User: An arginine on one strand of the pilus assembly protein PilZ, from Methylococcales, pairs with an aspartate of this nanobody. What can substitutions teach about the site around it?

Target sequence: MSVQRDLEILSITINDLDELHRSYMPFIINGGLFLPTKSTYPLNYELFILLRLIDHPERLSINGKVIWITPGNSENYRVQGVGIQFYNDTNSTIKFKIENLLSTHLNCMQATYTM

Starting nanobody: EVQLQASGGGLVQAGGSLRLSCAASGRITSDYIMAWFRQAPGKEREFVTAIYLGLGVTSYTDSVKGRFTISRDNAKNTVYLEMNSLKPEDTAVYYCATSSGPLTYSVRDRGFYEYWGQGTQVTVSS

Structure prediction before any mutation:
């Protein structure tokens, strides 16, 4: 079977816990990440994500879908970009890993890209 | 350090086919992305296709979808570009590129790629 898997592929590296906290969208079913970008993607656009986290040398492979858009002319304090829902049904490993990394930030009152 | 050798270019009639190869030497692992870009005379180098070596997920520019196929042989550290239904506008130098990439957001961006081959000429005559 020569089925081509033709997806936009994004490589995302998050180098520190503060950026991971700012990017993580815990309120999304299965979790999500906000990507600061001027590139435009429509809602429901499907992506393949290769995610590198600061404490992990291997990239995590994630199917994602655009479910949030912050436009470039938004109110003060909002970075332009898109929020991407993790949607592969076995992705609890990714959500769990991110939440474990962020466990020392549970009491953090710092704003994120989406809250 | 990674070195890339692209080969398989040549002269072909419109509607014909070619197969390009890109052999990597050095430390390539399954977390690398390998891609083909092309540069026509007087134009900027543009994205053609990419493959993630770990899972074989691919991305294609629209003008080659259905005509070009990227594939991999991880045992040989080589990717292939099967080009079918070639058109004169496919005439270009084809470059392979790779990165495990510390950053960038899209594999379609040439700035994502750390290592580049010297290219192989593809010429499609009418």
């Amino acid at each position: 079977m020569s089925v081509q898997r033709d997806l936009e592929i994004l490589s995302i590296t998050i180098n520190d816990l503060d950026e991971l906290h700012r990017s993580y969208m815990p309120f999304i079913i299965n979790g999500g990440l906000f990507l600061p970008t001027k590139s435009t993607y429509p809602l429901n656009y499907e992506l393949f994500i290769l995610l590198r986290l600061i404490d992990h040398p291997e990239r995590l492979s994630i199917n994602g879908k655009v479910i949030w858009i912050t436009p470039g002319n938004s109110e003060n304090y909002r970075v332009q970009g898109v929020g991407i829902q993790f949607y592969n049904d076995t992705n609890s490993t990714i959500k769990f890993k991110i939440e474990n990394l962020l466990s020392t930030h549970l009491n953090c009152m710092q704003a994120t890209y989406t809250m | 350090e990674v070195q890339l050798q692209a080969s398989g270019g040549g002269l072909v009639q419109a509607g014909g086919s070619l197969r390009l190869s890109c052999a990597a030497s050095g430390r390539i692992t399954s977390d690398y992305i390998m891609a083909w870009f092309r540069q026509a005379p007087g134009k900027e180098r543009e994205f053609v296709t990419a493959i993630y070596l770990g899972l074989g997920v691919t991305s294609y520019t629209d003008s080659v979808k259905g005509r070009f196929t990227i594939s991999r042989d991880n045992a040989k550290n080589t990717v292939y570009l099967e080009m079918n239904s070639l058109k004169p506008e496919d005439t270009a130098v084809y470059y392979c590129a790779t990165s495990s990439g510390p950053l960038t957001y899209s594999v379609r961006d040439r700035g994502f790629y750390e290592y580049w081959g010297q290219g192989t000429q593809v010429t499609v005559s009418s």

Reply: That arginine is target R52, and its partner is binder D31 in CDR1, numbering sequentially along each chain. CDR3 runs along the target strand from E8 to T13, while CDR2 lies against target I9, F48 and L50. All structures and outcomes here are model predictions, untested by experiment. Each mutant is compared with the parent sequence, the best design so far.

User: After Y to L at position 105, in CDR3, how well is the nanobody predicted to bind?

Reply: Probably better than before. Y105 only grazes target L10 and S11, whereas L105 forms a backbone-to-backbone hydrogen bond with S11. The smaller side chain may help the loop settle against the strand. L105 joins the parent sequence.

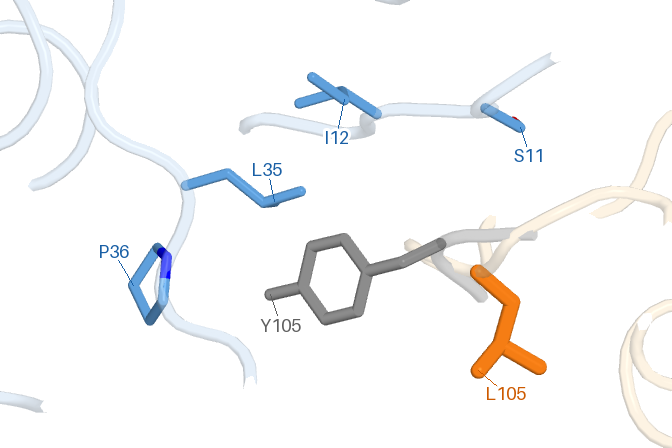
Y to L at position 105 near target S11, I12, L35 and P36, with the old side chain gray, the new one orange and target residues blue. Here and below, any dashes link polar atoms that lie close in one sampled model; the text goes by what most predictions agree on, which may be fewer bonds.

User: Would F to I at position 112, also in CDR3, leave predicted binding unaffected?

Reply: No, it would drop sharply. F112 rests against target S11, and with isoleucine the model finds no reliable binding arrangement. Both are hydrophobic, so the flat ring's shape probably matters. F112 stays.

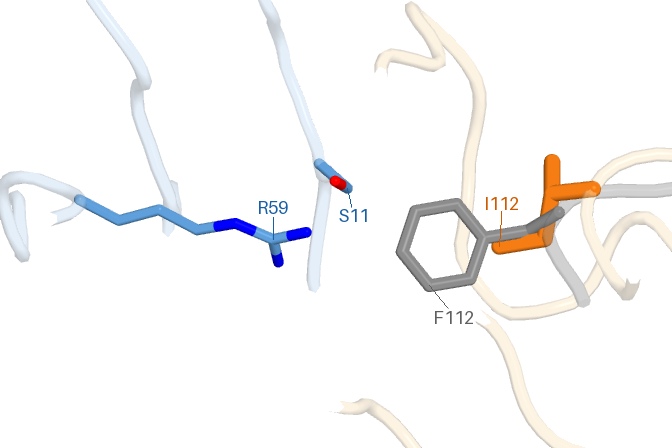
F to I at position 112, beside target S11 and R59.

User: Is a mutant with Y to N at position 32, P to D at 102, L to I at 103 and F to V at 112 a predicted gain-of-binding variant?

Reply: No, it is predicted to lose heavily, and is discarded. D102 adds a salt bridge to target R52 and packing on T13, but I103 loses the backbone hydrogen bond to S11, and V112 has no stable contact. Position 32 holds no steady contact either way. Losing the ring at 112 is a plausible cause, though not isolated here.

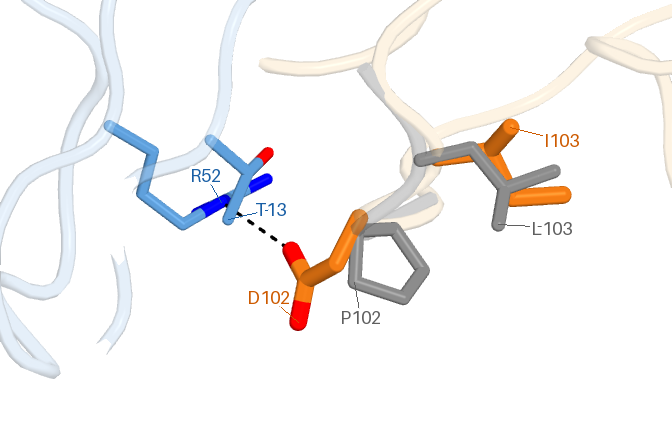
P to D at position 102 and L to I at 103, with target T13 and R52.

User: Will the modelled hold on the target be looser after S to Q at position 100, in CDR3?

Reply: No, it should be about equally tight. S100 has backbone hydrogen bonds with target R52 and R59. Q100 keeps only the link to R59, while binder G101 gains one to target S11, perhaps compensating. The parent sequence keeps serine.

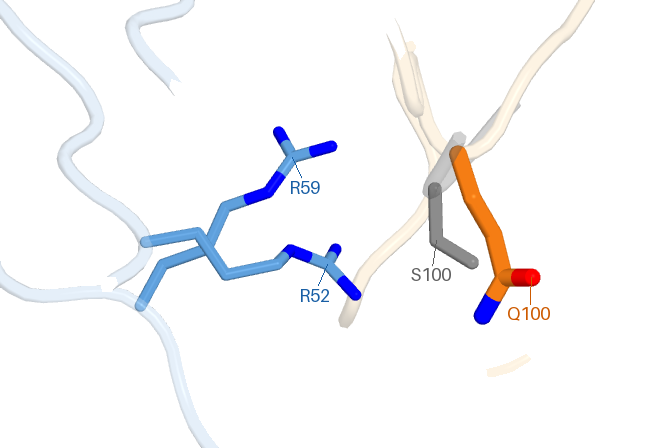
S to Q at position 100, near target R52 and R59.

User: What is predicted after D to Y at position 31, S to A at 100, L to A at 103 and S to D at 106?

Reply: Probably weaker binding, so none is kept. Y31 lies against target R52, P57 and E58 but gives up the salt bridges to R52 and R59. A100 retains its backbone bonds, while A103 loses its bond to S11. D106 replaces a hydrogen bond to target E8 with a nearby like charge. Any of these losses could contribute.

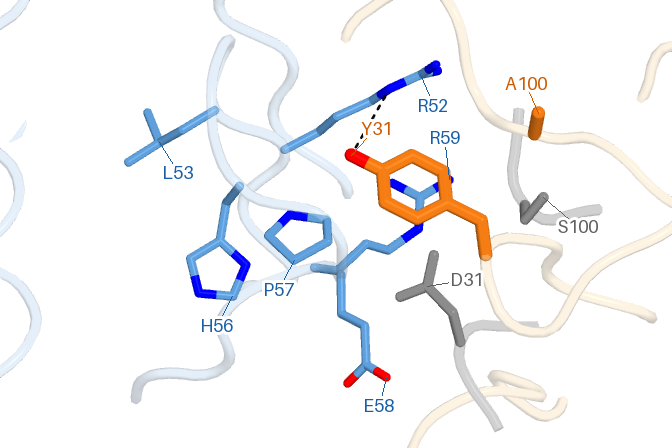
D to Y at position 31 and S to A at 100, with target R52, P57, E58 and R59.

User: Is it true that V to I at position 57, in CDR2, and L to I at 105 leave predicted binding unaffected?

Reply: Yes, essentially unaffected. Binder I57 still leans on target F48 but loses valine's contact with I9. I105 preserves the backbone pairing with S11, so that bond does not require leucine. The parent sequence is unchanged.

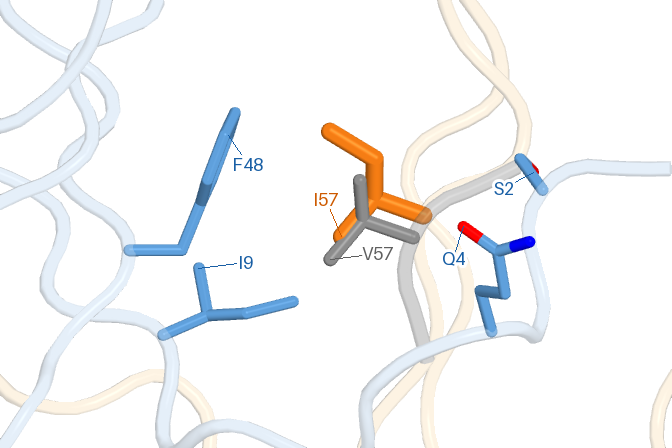
V to I at position 57, near target I9 and F48.

User: Should D to S at position 31 with Y to T at 52, in CDR2, count as a predicted gain?

Reply: No, it is a large predicted loss, with no dependable pose, and is dropped. Serine cannot form D31's salt bridges to target R52 and R59, and threonine may be too short to replace binder Y52 against target L50. Their separate effects are unknown.

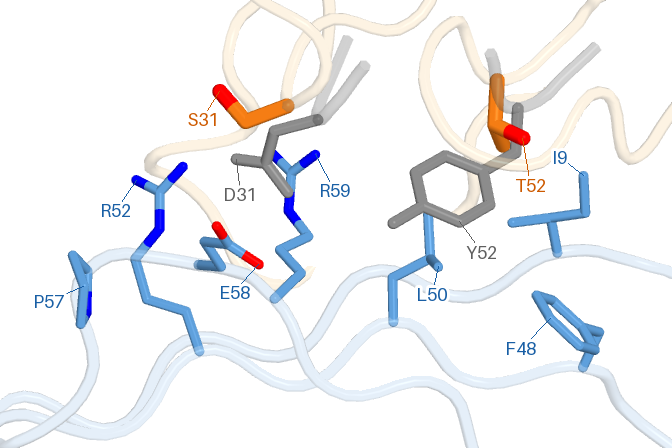
D to S at position 31 and Y to T at 52, with target L50, R52 and R59.

User: Is the target expected to be bound less tightly after S to K at position 100 and S to V at 106?

Reply: Yes, far less tightly, and the nanobody can no longer be placed with confidence. Lysine would bring positive charge near target R52 and R59, while valine lacks the hydroxyl that S106 offers target E8. Either could be responsible, and both serines remain.

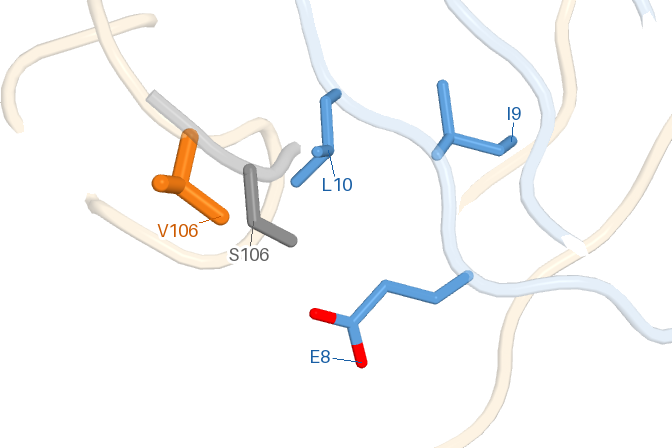
S to V at position 106, beside target E8, I9 and L10.

User: How does predicted binding fare after V to D at position 107, in CDR3?

Reply: It is probably much weaker, with no convincing pose. V107 pairs its backbone with target I9 and also nestles against that side chain. Aspartate would put a charge on a hydrophobic contact, and it suits strand pairing poorly. Valine is retained.

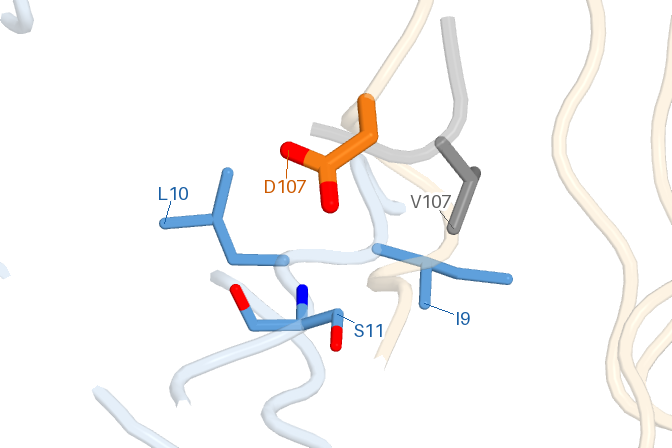
V to D at position 107, overlaid on the parent sequence's pose, with target I9, L10 and S11.

User: Would D to W at position 31, Y to D at 52, L to Q at 55 and S to Y at 100 leave modelled binding as it is?

Reply: No, it would fall steeply, leaving no trustworthy pose, so the parent sequence stands. The mutant removes the acid facing target R52 and R59, swaps the ring on target L50 for a charge, and adds bulk at 100. Binder L55, in CDR2, only brushes target F48 and S61. The blame cannot be divided among the four.

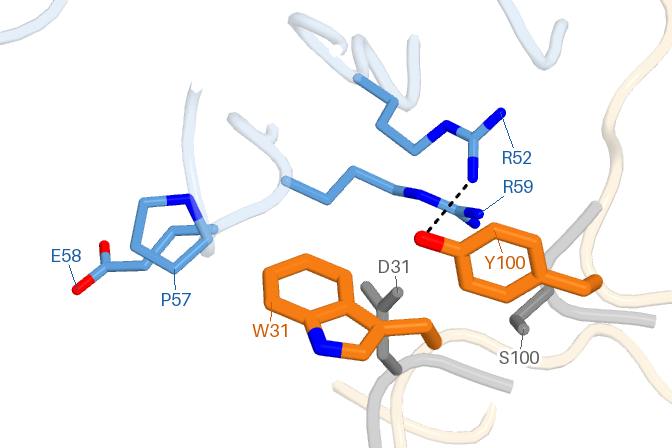
D to W at position 31 and S to Y at 100, with target R52, P57, E58 and R59.

User: Do D to N at position 31, S to R at 59, L to Y at 105 and F to G at 112 make a predicted gain-of-binding variant?

Reply: No, the mutant is predicted to lose binding and is set aside. Binder R59, in CDR2, gains a salt bridge to target D6, but N31 loses those to target R52 and R59, and G112 loses the contact with S11. These losses may outweigh the gain. Y105 pairs with the S11 backbone here, so tyrosine does not itself forbid that bond.

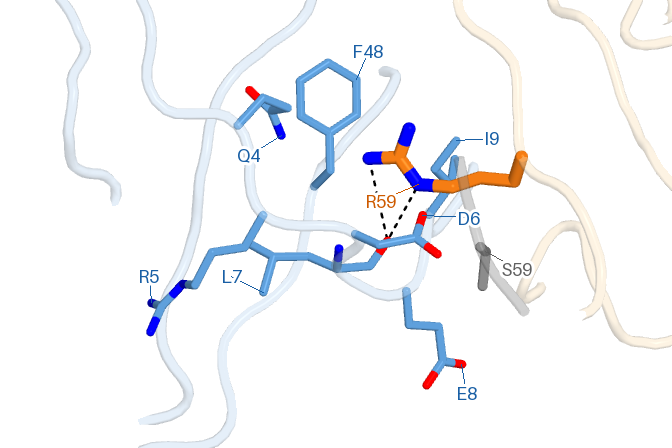
S to R at position 59, near target D6, L7 and I9.

User: Will predicted binding be less tight after G to R at position 54 and V to I at 57, both in CDR2?

Reply: No, it should be tighter. G54 makes no lasting contact, whereas R54 reaches a target loop, forming a salt bridge with E58 and a hydrogen bond to the backbone of R59. Binder I57 again keeps F48 and loses I9. Arginine is the likelier contributor, though it is not tried alone. Both enter the parent sequence.

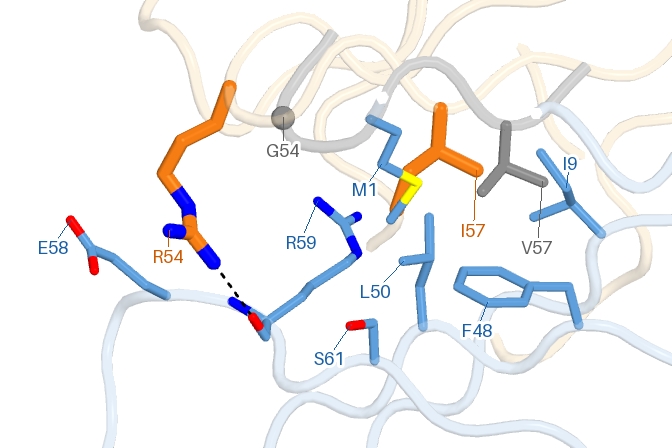
G to R at position 54 and V to I at 57, with target I9, F48, E58 and R59.

User: After D to E at position 31, P to F at 102, R to Y at 108 and F to Y at 112, how well should the nanobody bind in the model?

Reply: Probably better than before, and all four carry forward. E31 loses the salt bridge to target R52 but keeps the one to R59 and lies against E58. F102 now covers R52 and makes a backbone hydrogen bond to T13. Y108, in CDR3, stays against target E8 without arginine's salt bridge. Y112 keeps a ring on S11 and adds hydrogen bonds to target S11 and R59. The credit belongs to the group.

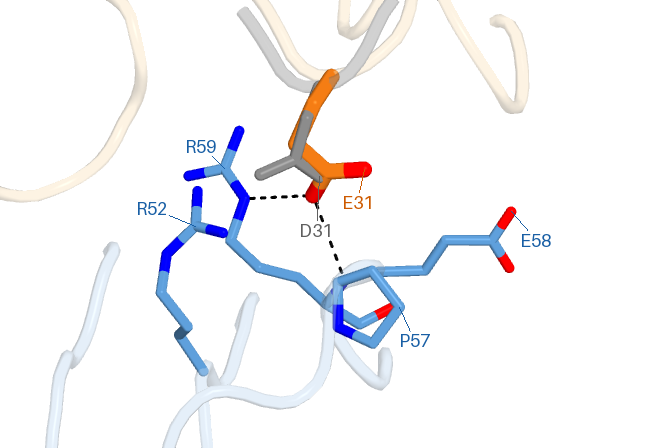
D to E at position 31, with target R52, P57, E58 and R59.

User: Is predicted binding unaffected by E to D at position 31, R to G at 54, F to P at 102 and Y to F at 112?

Reply: No, it drops, so these reversions are not adopted. D31 regains its salt bridge to target R52, but G54 no longer reaches E58, P102 merely skims T13 and R52, and F112 lacks the hydroxyl for hydrogen bonding. Binder G101 and L103 also lose backbone bonds to S11. The restored salt bridge apparently cannot make up for all this.

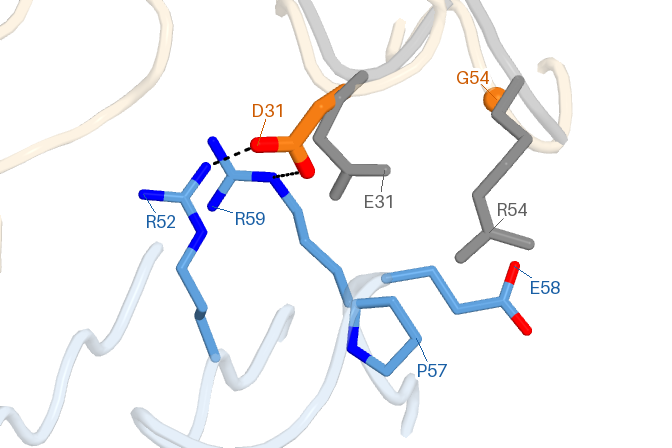
E to D at position 31 and R to G at 54, with target R52, E58 and R59.

User: Should R to K at position 54 be considered a predicted gain?

Reply: No, it is predicted to be neutral. K54 keeps the salt bridge to target E58 but loses the packing there and the bond to target R59's backbone. This suggests that positive charge is the main thing this position supplies. R54 stays.

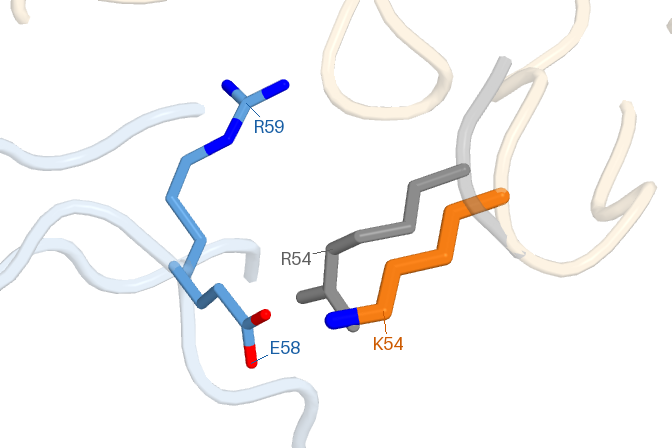
R to K at position 54, beside target E58 and R59.

User: Which design comes out best overall?

Reply: The one carrying E31, R54, I57, F102, L105, Y108 and Y112. It is predicted to bind far better than the starting nanobody, with a confidently modelled interface.

Final sequence: EVQLQASGGGLVQAGGSLRLSCAASGRITSEYIMAWFRQAPGKEREFVTAIYLRLGITSYTDSVKGRFTISRDNAKNTVYLEMNSLKPEDTAVYYCATSSGFLTLSVYDRGYYEYWGQGTQVTVSS

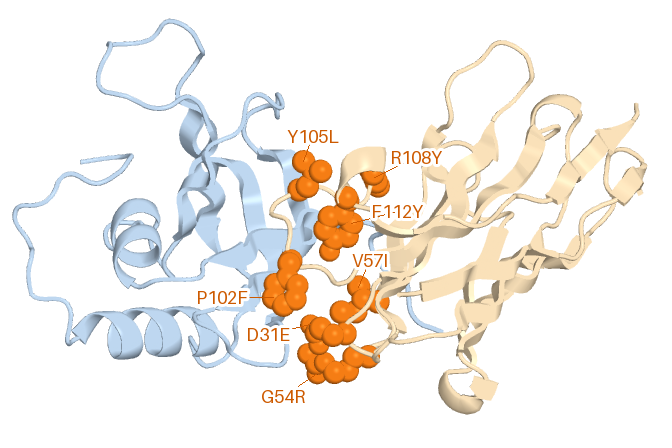
The whole final complex, with the target pale blue, the binder pale orange and side chains that differ from the start as orange spheres.

User: What does this target want from a binder?

Reply: The predictions favor a CDR3 that pairs its backbone with the target strand at I9 and S11, with valine at binder position 107, leucine or isoleucine at 105, and an aromatic ring at 112. They also favor complementary charges at the target's E58 and R59 loop, supplied by an acid at binder 31 and arginine or lysine at 54. On weaker evidence from combined substitutions, they favor rings at binder 52 and 102, against target L50 and R52, and serine at 106 for target E8.

The clearest things to avoid are aspartate at 107 and loss of the ring at 112. Mutants that remove the acid at 31, or place an acid beside target E8, are also predicted to bind less well, though always alongside other substitutions.